The target is an ABM domain-containing protein from Streptomycetaceae.

Target sequence: MLRTVLEMRVHEGREDEFRATWLETARAAALLPGCAGQTLLRDPHDPHLHLIMADWADRASLEAFRNSPQRAELSARLETFRASARRRVLETVAHIPARPTEER

Starting nanobody, numbered sequentially like the target: QVQLQESGGGLVQPGGSLRLSCAASGSIDSLDLVGWYRQVPGKERELVATIARNGSTNFADSARGRFTISRGNAKNTVYLQMNNLKPEDTAVYYCWSLDDDYGYRNTWGQGTQVTVSS

Predicted structure:
């Protein structure tokens, strides 16, 4: 499993528009095979700092996204709201799941 | 940062063909995606076609089957071949690229007008 982390600084006063635009455009990417989820995060102490985390089943799924019109649309729509962005691709090397909620 | 310049727009009758060219100031082989958007006045830019570094192509539904996208023999040019043009294809066409270096940066050309007149 791969995780992409896109760290970006959103222009002052544009944070709500950025979030709305991301929600509108990211849904198409979520339908791509091998997308295991996307999460938009904001630093509570630096509200301009946002992260988009996405999980991908394997390298092929990530590369299909990278080559996709969905990525093209997402990038083009978000460009005007952000001052800078940096992307990293990370491999999951360990994971400890939460304990299952037990009933009975 | 690569710079992009479009050419090949113009006036054409319905059913006609045009070939748009996008010249980059450097090699496009390192760019993640290169492609074409179009914009009708008063509307948002819409994706038309992309070609990825690995050669994979993608098309908007409105373009699929009528348009093709390719790289030129020189490593700095991308073409959009538009066949069976319709009045609804009238727009300004923008070359676009996405570079994963230094902030996931988009680059846009200045645009070229395509007019399909009945």
């Amino acid at each position: 499993m791969l995780r992409t982390v896109l760290e970006m600084r959103v222009h002052e006063g544009r944070e709500d528009e950025f979030r709305a635009t991301w929600l509108e455009t990211a849904r198409a990417a979520a339908l791509l095979p091998g997308c295991a989820g996307q999460t938009l995060l904001r630093d509570p102490h630096d509200p301009h700092l946002h992260l988009i985390m996405a999980d991908w089943a394997d390298r092929a799924s990530l590369e299909a996204f990278r080559n996709s019109p969905q990525r093209a649309e997402l990038s083009a729509r978000l460009e005007t709201f952000r001052a800078s962005a940096r992307r990293r691709v990370l491999e999951t090397v360990a994971h400890i799941p939460a304990r299952p909620t037990e009933e009975r | 940062q690569v710079q992009l310049q479009e050419s090949g727009g113009g006036l054409v009758q319905p059913g006609g063909s045009l070939r748009l060219s996008c010249a980059a100031s450097g090699s496009i082989d390192s760019l993640d995606l290169v492609g074409w958007y179009r914009q009708v006045p008063g509307k948002e830019r819409e994706l038309v076609a992309t070609i990825a570094r690995n050669g994979s192509t993608n098309f908007a539904d409105s373009a699929r089957g009528r348009f093709t996208i390719s790289r030129g023999n020189a490593k700095n040019t991308v073409y959009l071949q538009m066949n069976n043009l319709k009045p609804e294809d009238t727009a300004v066409y923008y070359c676009w690229s996405l570079d994963d270096d230094y902030g996931y940066r988009n680059t846009w050309g200045q645009g070229t007008q395509v007019t399909v007149s009945s």

Every structure and effect described here comes from computation, not measurement.

Is it true that replacing L with F at position 33, in the binder's CDR1, would leave binding unaffected?

Prediction: Yes, essentially unaffected. L33 packs against the target's N67 and A72, and the larger ring also reaches its R66, S68 and R71. The extra contact brings no clear benefit, so L33 stays.

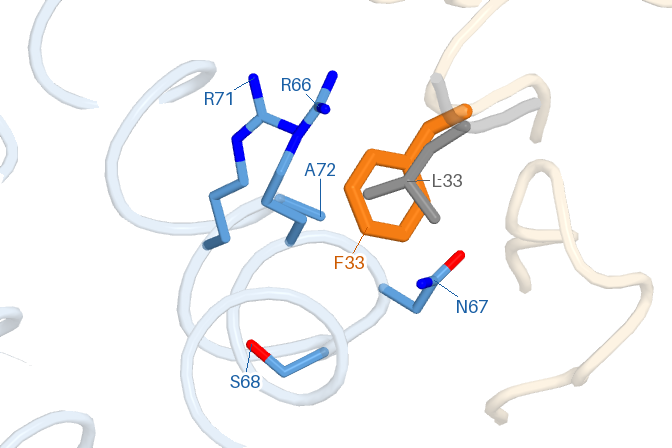
L to F at position 33 beside the target's R66, N67, S68, R71 and A72, with the old side chain gray, the new orange and target residues blue. These views use one predicted model apiece and draw its polar contacts as dashes; the text counts only contacts that most of the models share.

Does replacing L with Y at position 98, in CDR3, hurt binding?

Prediction: Yes, severely. L98 rests against the target's R71, whereas with Y98 no reliable bound arrangement emerges. The ring may be too bulky, though there are no contacts to confirm this. L98 stays.

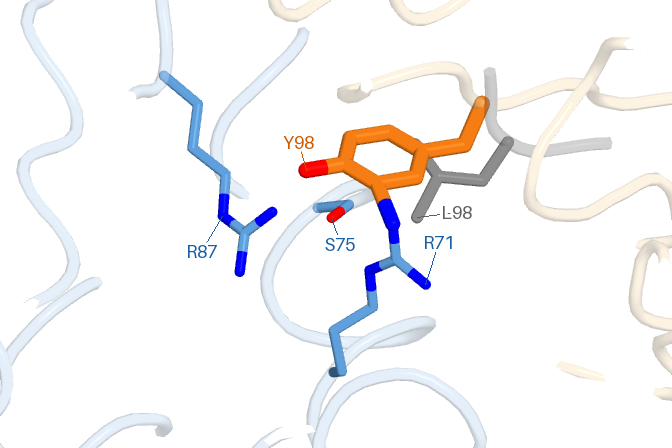
L to Y at position 98, with the target's R71, S75 and R87.

After replacing N with D at position 54, in CDR2, how well does this binder bind?

Prediction: Probably better than before. N54 only grazes the target's N67, but D54 hydrogen bonds to it, plausibly because a carboxylate is a stronger acceptor than an amide. The binder's Y37 also gains a hydrogen bond to the target's E73. D54 enters the working design.

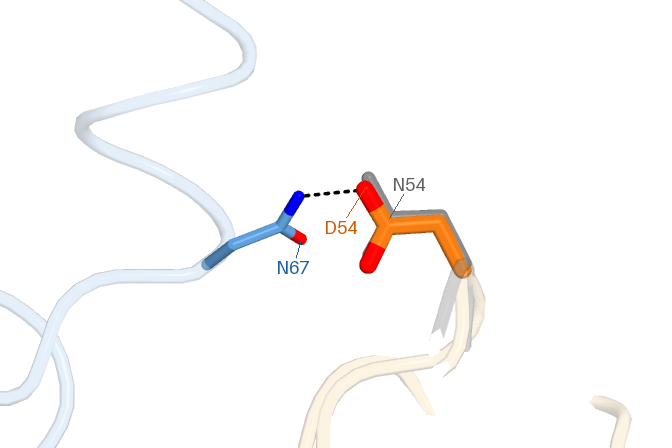
N to D at position 54, with the target's N67.

Consider replacing Y with I at position 104, in CDR3. Does it raise, lower, or preserve binding?

Prediction: Raises it. Y104 spreads across the target's L6, R71, S75, R82, A85 and R87, hydrogen bonding to R71. I104 keeps only L6, A85 and R87, but forms a backbone-to-backbone hydrogen bond with A85. The compact, branched side chain may let the loop settle closer to the target's strand. I104 is carried forward.

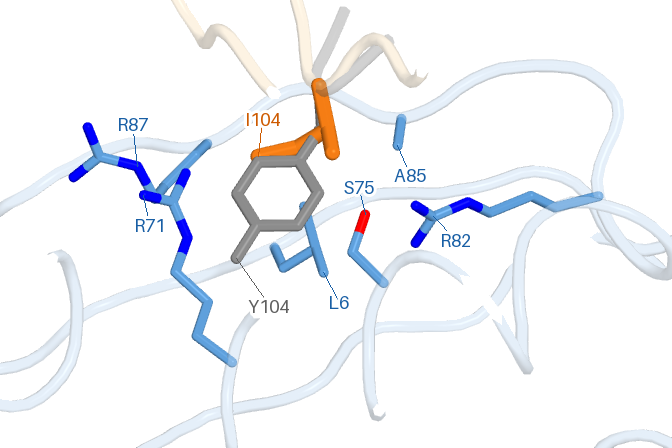
Y to I at position 104, with the target's L6, R71, S75, R82, A85 and R87.

Is it true that replacing L with T at position 98 would leave binding unaffected?

Prediction: No, binding would drop sharply. L98 now packs against the target's R71 and S75, which the shorter, polar T98 hardly reaches. The binder's D101 gains a salt bridge to the target's R87, but D100 loses its own, and the hydrogen bonds from D54 and I104 disappear. Taken with Y98, this suggests a need for a medium-sized nonpolar side chain. L98 stays.

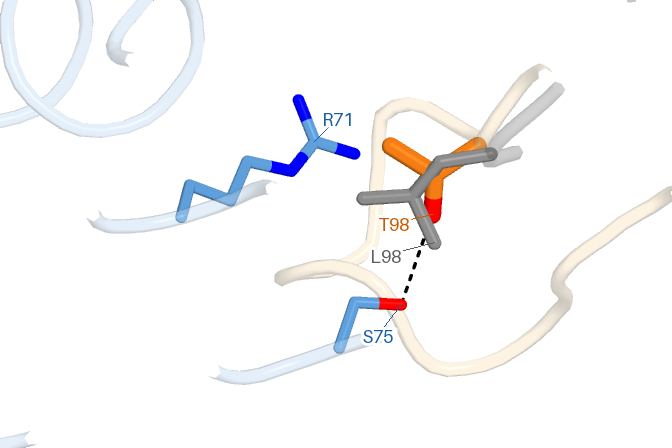
L to T at position 98, with the target's R71 and S75.

Does replacing W with Y at position 96, at the base of CDR3, hurt binding?

Prediction: Yes, it hurts. Both rings pack on the target's A72, but the binder's Y37 loses contact with the target's A76. The broader W may fill the space against this helix better, and it is retained.

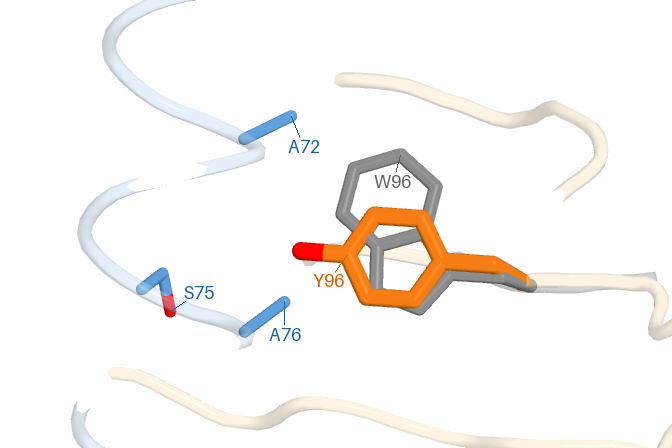
W to Y at position 96, with the target's A72, S75 and A76.

After replacing N with W at position 58, in CDR2, and Y with D at position 102, in CDR3, how well does this binder bind?

Prediction: Probably better than before. W58, like N58, packs on the target's P69, but offers it a broad aromatic face. Y102 has no steady partner, whereas D102 forms a salt bridge with the target's R86. The binder's Y37 loses a hydrogen bond to the backbone of the target's A72. Either replacement could explain the gain, and both join the working design.

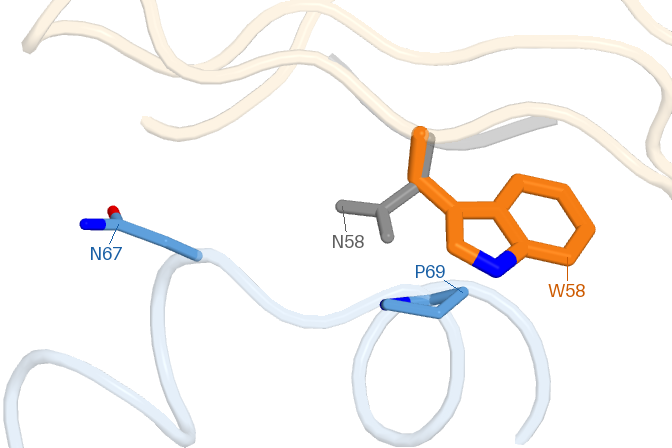
N to W at position 58, with the target's N67 and P69.

Consider replacing L with F at position 33 and G with E at position 103, in CDR3. Does this raise, lower, or preserve binding?

Prediction: Lowers it. F33 adds the target's R66 and S68 to the contacts of L33, while E103, like G103, only skims the target around A85 and R86. The binder's D54 gains packing on the target's N67, but its L47 loses the target's P69. This trial cannot assign blame, and neither replacement is kept.

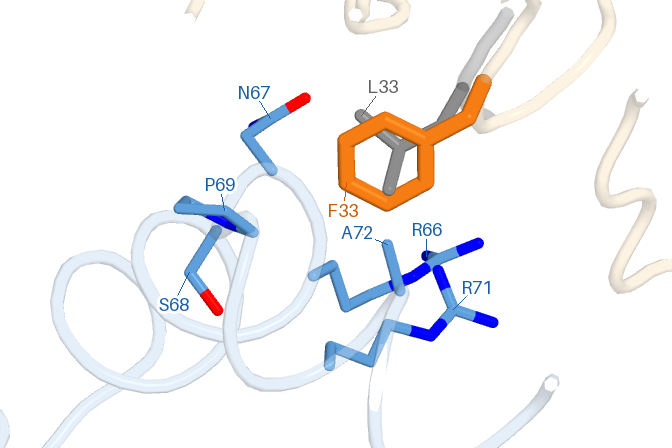
L to F at position 33, with the target's R66, N67, S68, P69, R71 and A72.

Is it true that replacing W with Y at position 96 and G with E at position 103 would leave binding unaffected?

Prediction: Yes, essentially unaffected. Position 96 trades the target's A72 for A76, and E103 packs on its R86. The binder's D100 gains a salt bridge to the target's R66, while D32, L33 and N106 in the binder each lose a contact. These shifts may cancel. The working design is unchanged.

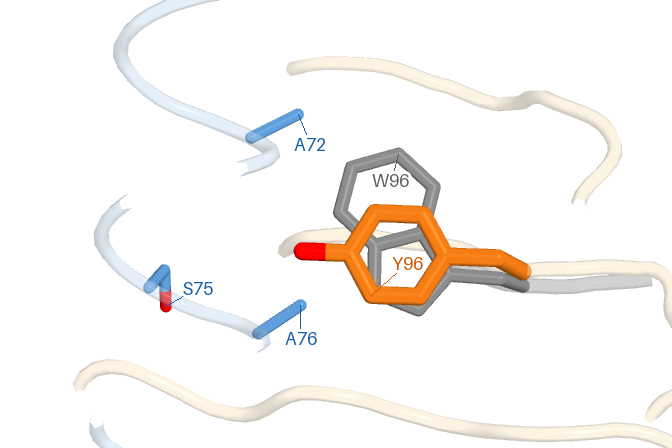
W to Y at position 96, with the target's A72, S75 and A76.

Does replacing D with E at position 102 hurt binding?

Prediction: No, binding is essentially unchanged. The longer E102 keeps the negative charge but loses the salt bridge, only brushing the target's R86. That particular bridge therefore seems dispensable. D102 stays.

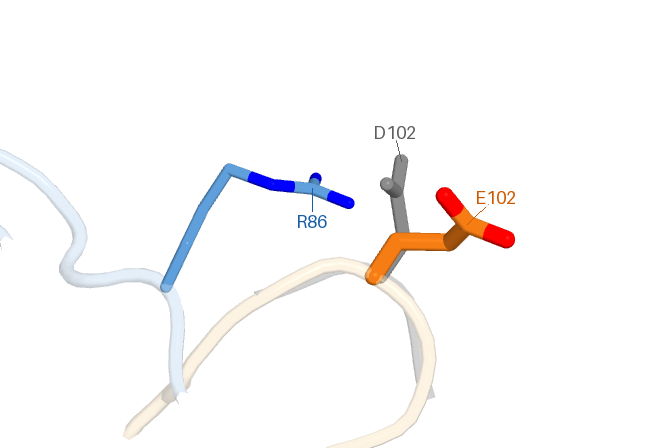
D to E at position 102, with the target's R86.

After replacing L with F at position 33 alone in the current working design, how well does it bind?

Prediction: Probably less well than before. The ring again adds the target's R66 and S68, and the binder's D54 packs on the target's N67. However, the binder's L98 loses the target's R71, and its N106 loses packing on S75 and a hydrogen bond to E79. A replacement tolerated at the start now seems to disturb CDR3. L33 stays.

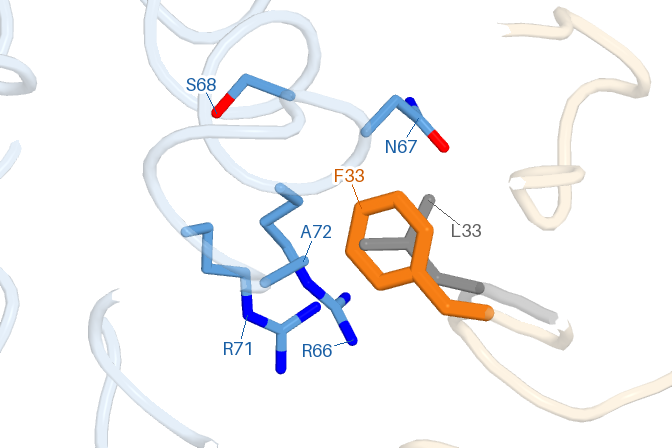
L to F at position 33, with the target's R66, N67, S68, R71 and A72.

Consider replacing G with E at position 103 alone. Does it raise, lower, or preserve binding?

Prediction: Preserves it. G103 scarcely meets the target's A85 and R86, while E103 packs on R86 and forms a salt bridge. The binder's D102 already pairs with that arginine, so a second acid may add little. G103 stays, and F33 looks the likelier cause of the drop when the two are combined.

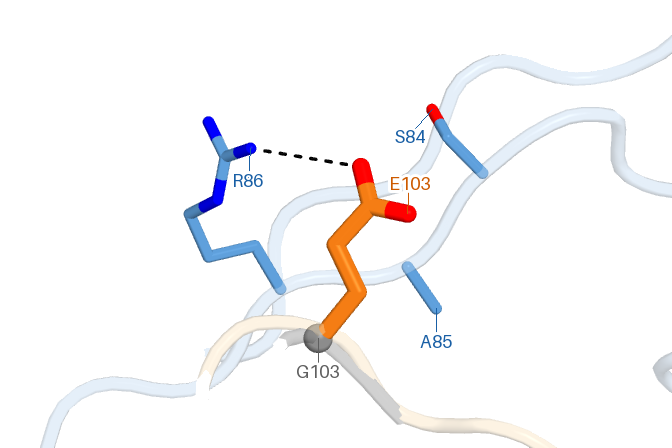
G to E at position 103, with the target's S84, A85 and R86.

Is it true that replacing L with F at position 33 and R with T at position 53, in CDR2, would leave binding unaffected?

Prediction: No, binding would drop greatly. F33 spreads onto the target's R66 and S68 as before. T53 removes a positive charge near that same R66 and only grazes the target's N67. Despite relieving this repulsion, the binder loses hydrogen bonds from Y37 and W108 to the target's E73 and E79, and L98's packing on R71. The drop exceeds that of F33 alone, suggesting that R53 matters in this setting. Neither replacement is kept.

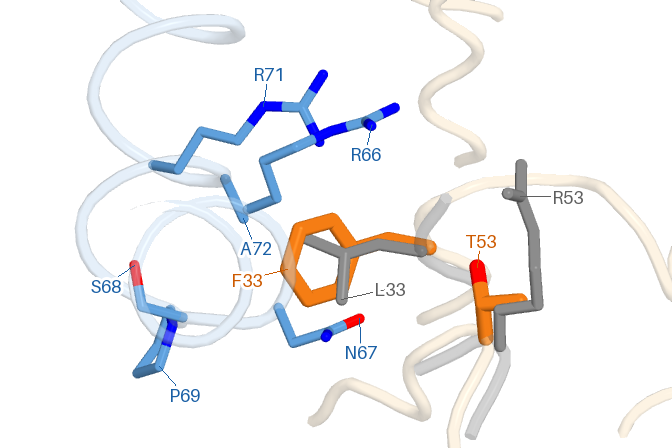
L to F at position 33 and R to T at position 53, with the target's R66, N67, S68, P69, R71 and A72.

Does replacing L with F at position 33 and A with P at position 52, in CDR2, hurt binding?

Prediction: No, binding is essentially unchanged. F33 adds the target's S68, and P52 packs on the target's N67 as A52 does. The binder's D54 now bonds to N67 through backbone, while its L98 and N106 lose some packing. The rigid proline may offset the cost of F33, though the contacts do not show how. The working design stands.

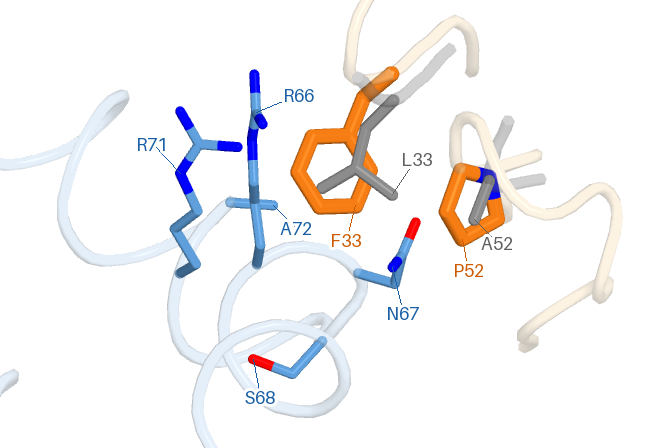
L to F at position 33 and A to P at position 52, with the target's R66, N67, S68, R71 and A72.

After replacing D with F at position 54, how well does this binder bind?

Prediction: Probably far less well than before. The model finds no dependable placement for the binder. F54 cannot reproduce the side-chain hydrogen bond from D54 to the target's N67, and its bulk may suit this polar spot poorly. D54 stays.

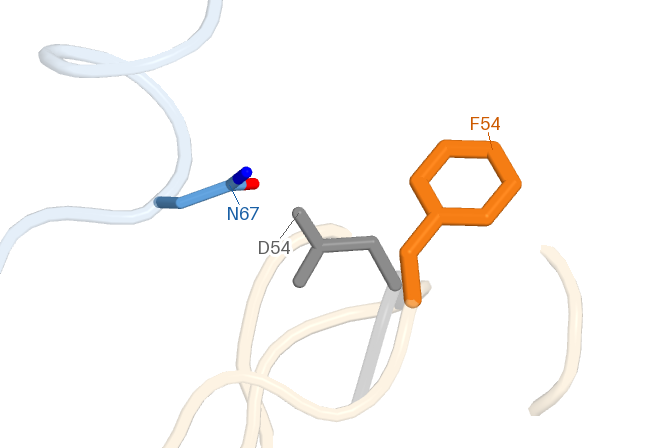
D to F at position 54, laid onto the earlier design's pose, with the target's N67.

Consider replacing L with F at position 33 and W with Y at position 96. Does this raise, lower, or preserve binding?

Prediction: Lowers it greatly. Position 33 loses the target's N67 and keeps only A72, while position 96 moves from A72 to A76. The binder's D100 gains a salt bridge to the target's R66, but changing both residues that cover A72 may spoil the fit to the helix. Neither replacement is kept.

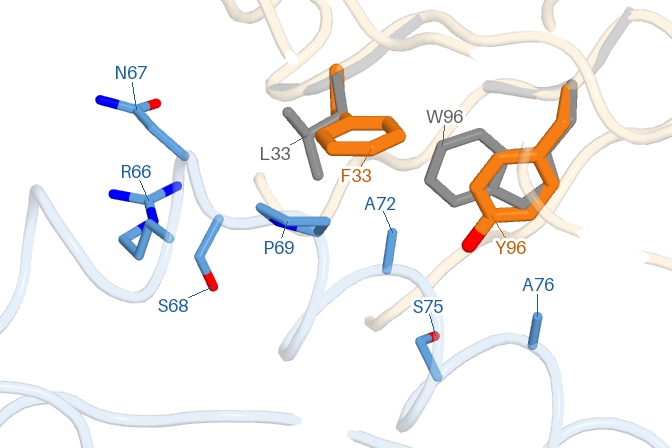
L to F at position 33 and W to Y at position 96, with the target's R66, N67, S68, P69, A72, S75 and A76.

The best design overall carries D54, W58, D102 and I104. It is predicted to bind far better than the starting nanobody, with moderate confidence in the modelled interface.

Final sequence: QVQLQESGGGLVQPGGSLRLSCAASGSIDSLDLVGWYRQVPGKERELVATIARDGSTWFADSARGRFTISRGNAKNTVYLQMNNLKPEDTAVYYCWSLDDDDGIRNTWGQGTQVTVSS

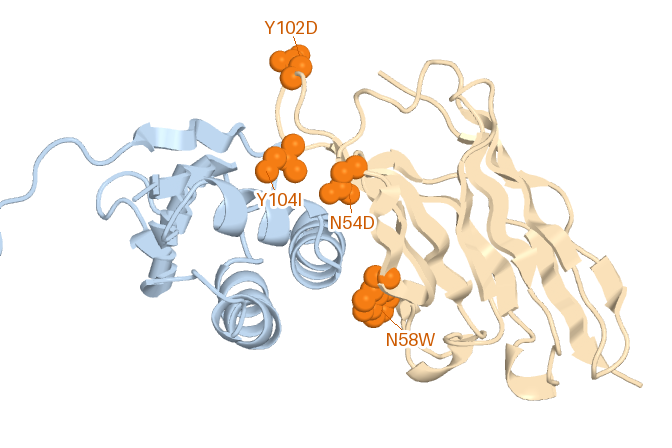
The final complex, with the target pale blue, the binder pale orange and side chains that differ from the start as orange spheres.

What does this target want from a binder? The predictions favor closely fitted packing along its helical face: L33 and W96 on the target's A72, L98 on its R71 and S75, and L47 and W58 on its P69. They favor a small hydrogen bond acceptor, D54, at the target's N67, and a compact hydrophobic residue, I104, at its L6 and A85.

Around that core, the binder's acidic D32, D100 and D102 meet the target's arginines, and its Y37, N106 and W108 hydrogen bond to the target's E73, S75 and E79, although most of these positions go untested. W58 and D102 are supported only as a pair, and more acid near the target's R86 brings no predicted gain.

The predictions argue against Y or T at binder position 98 and F at 54. F at 33 and Y at 96 are neutral at best and especially costly together, and T at 53 fares badly alongside F33. Here, fit appears to matter more than touching additional target residues.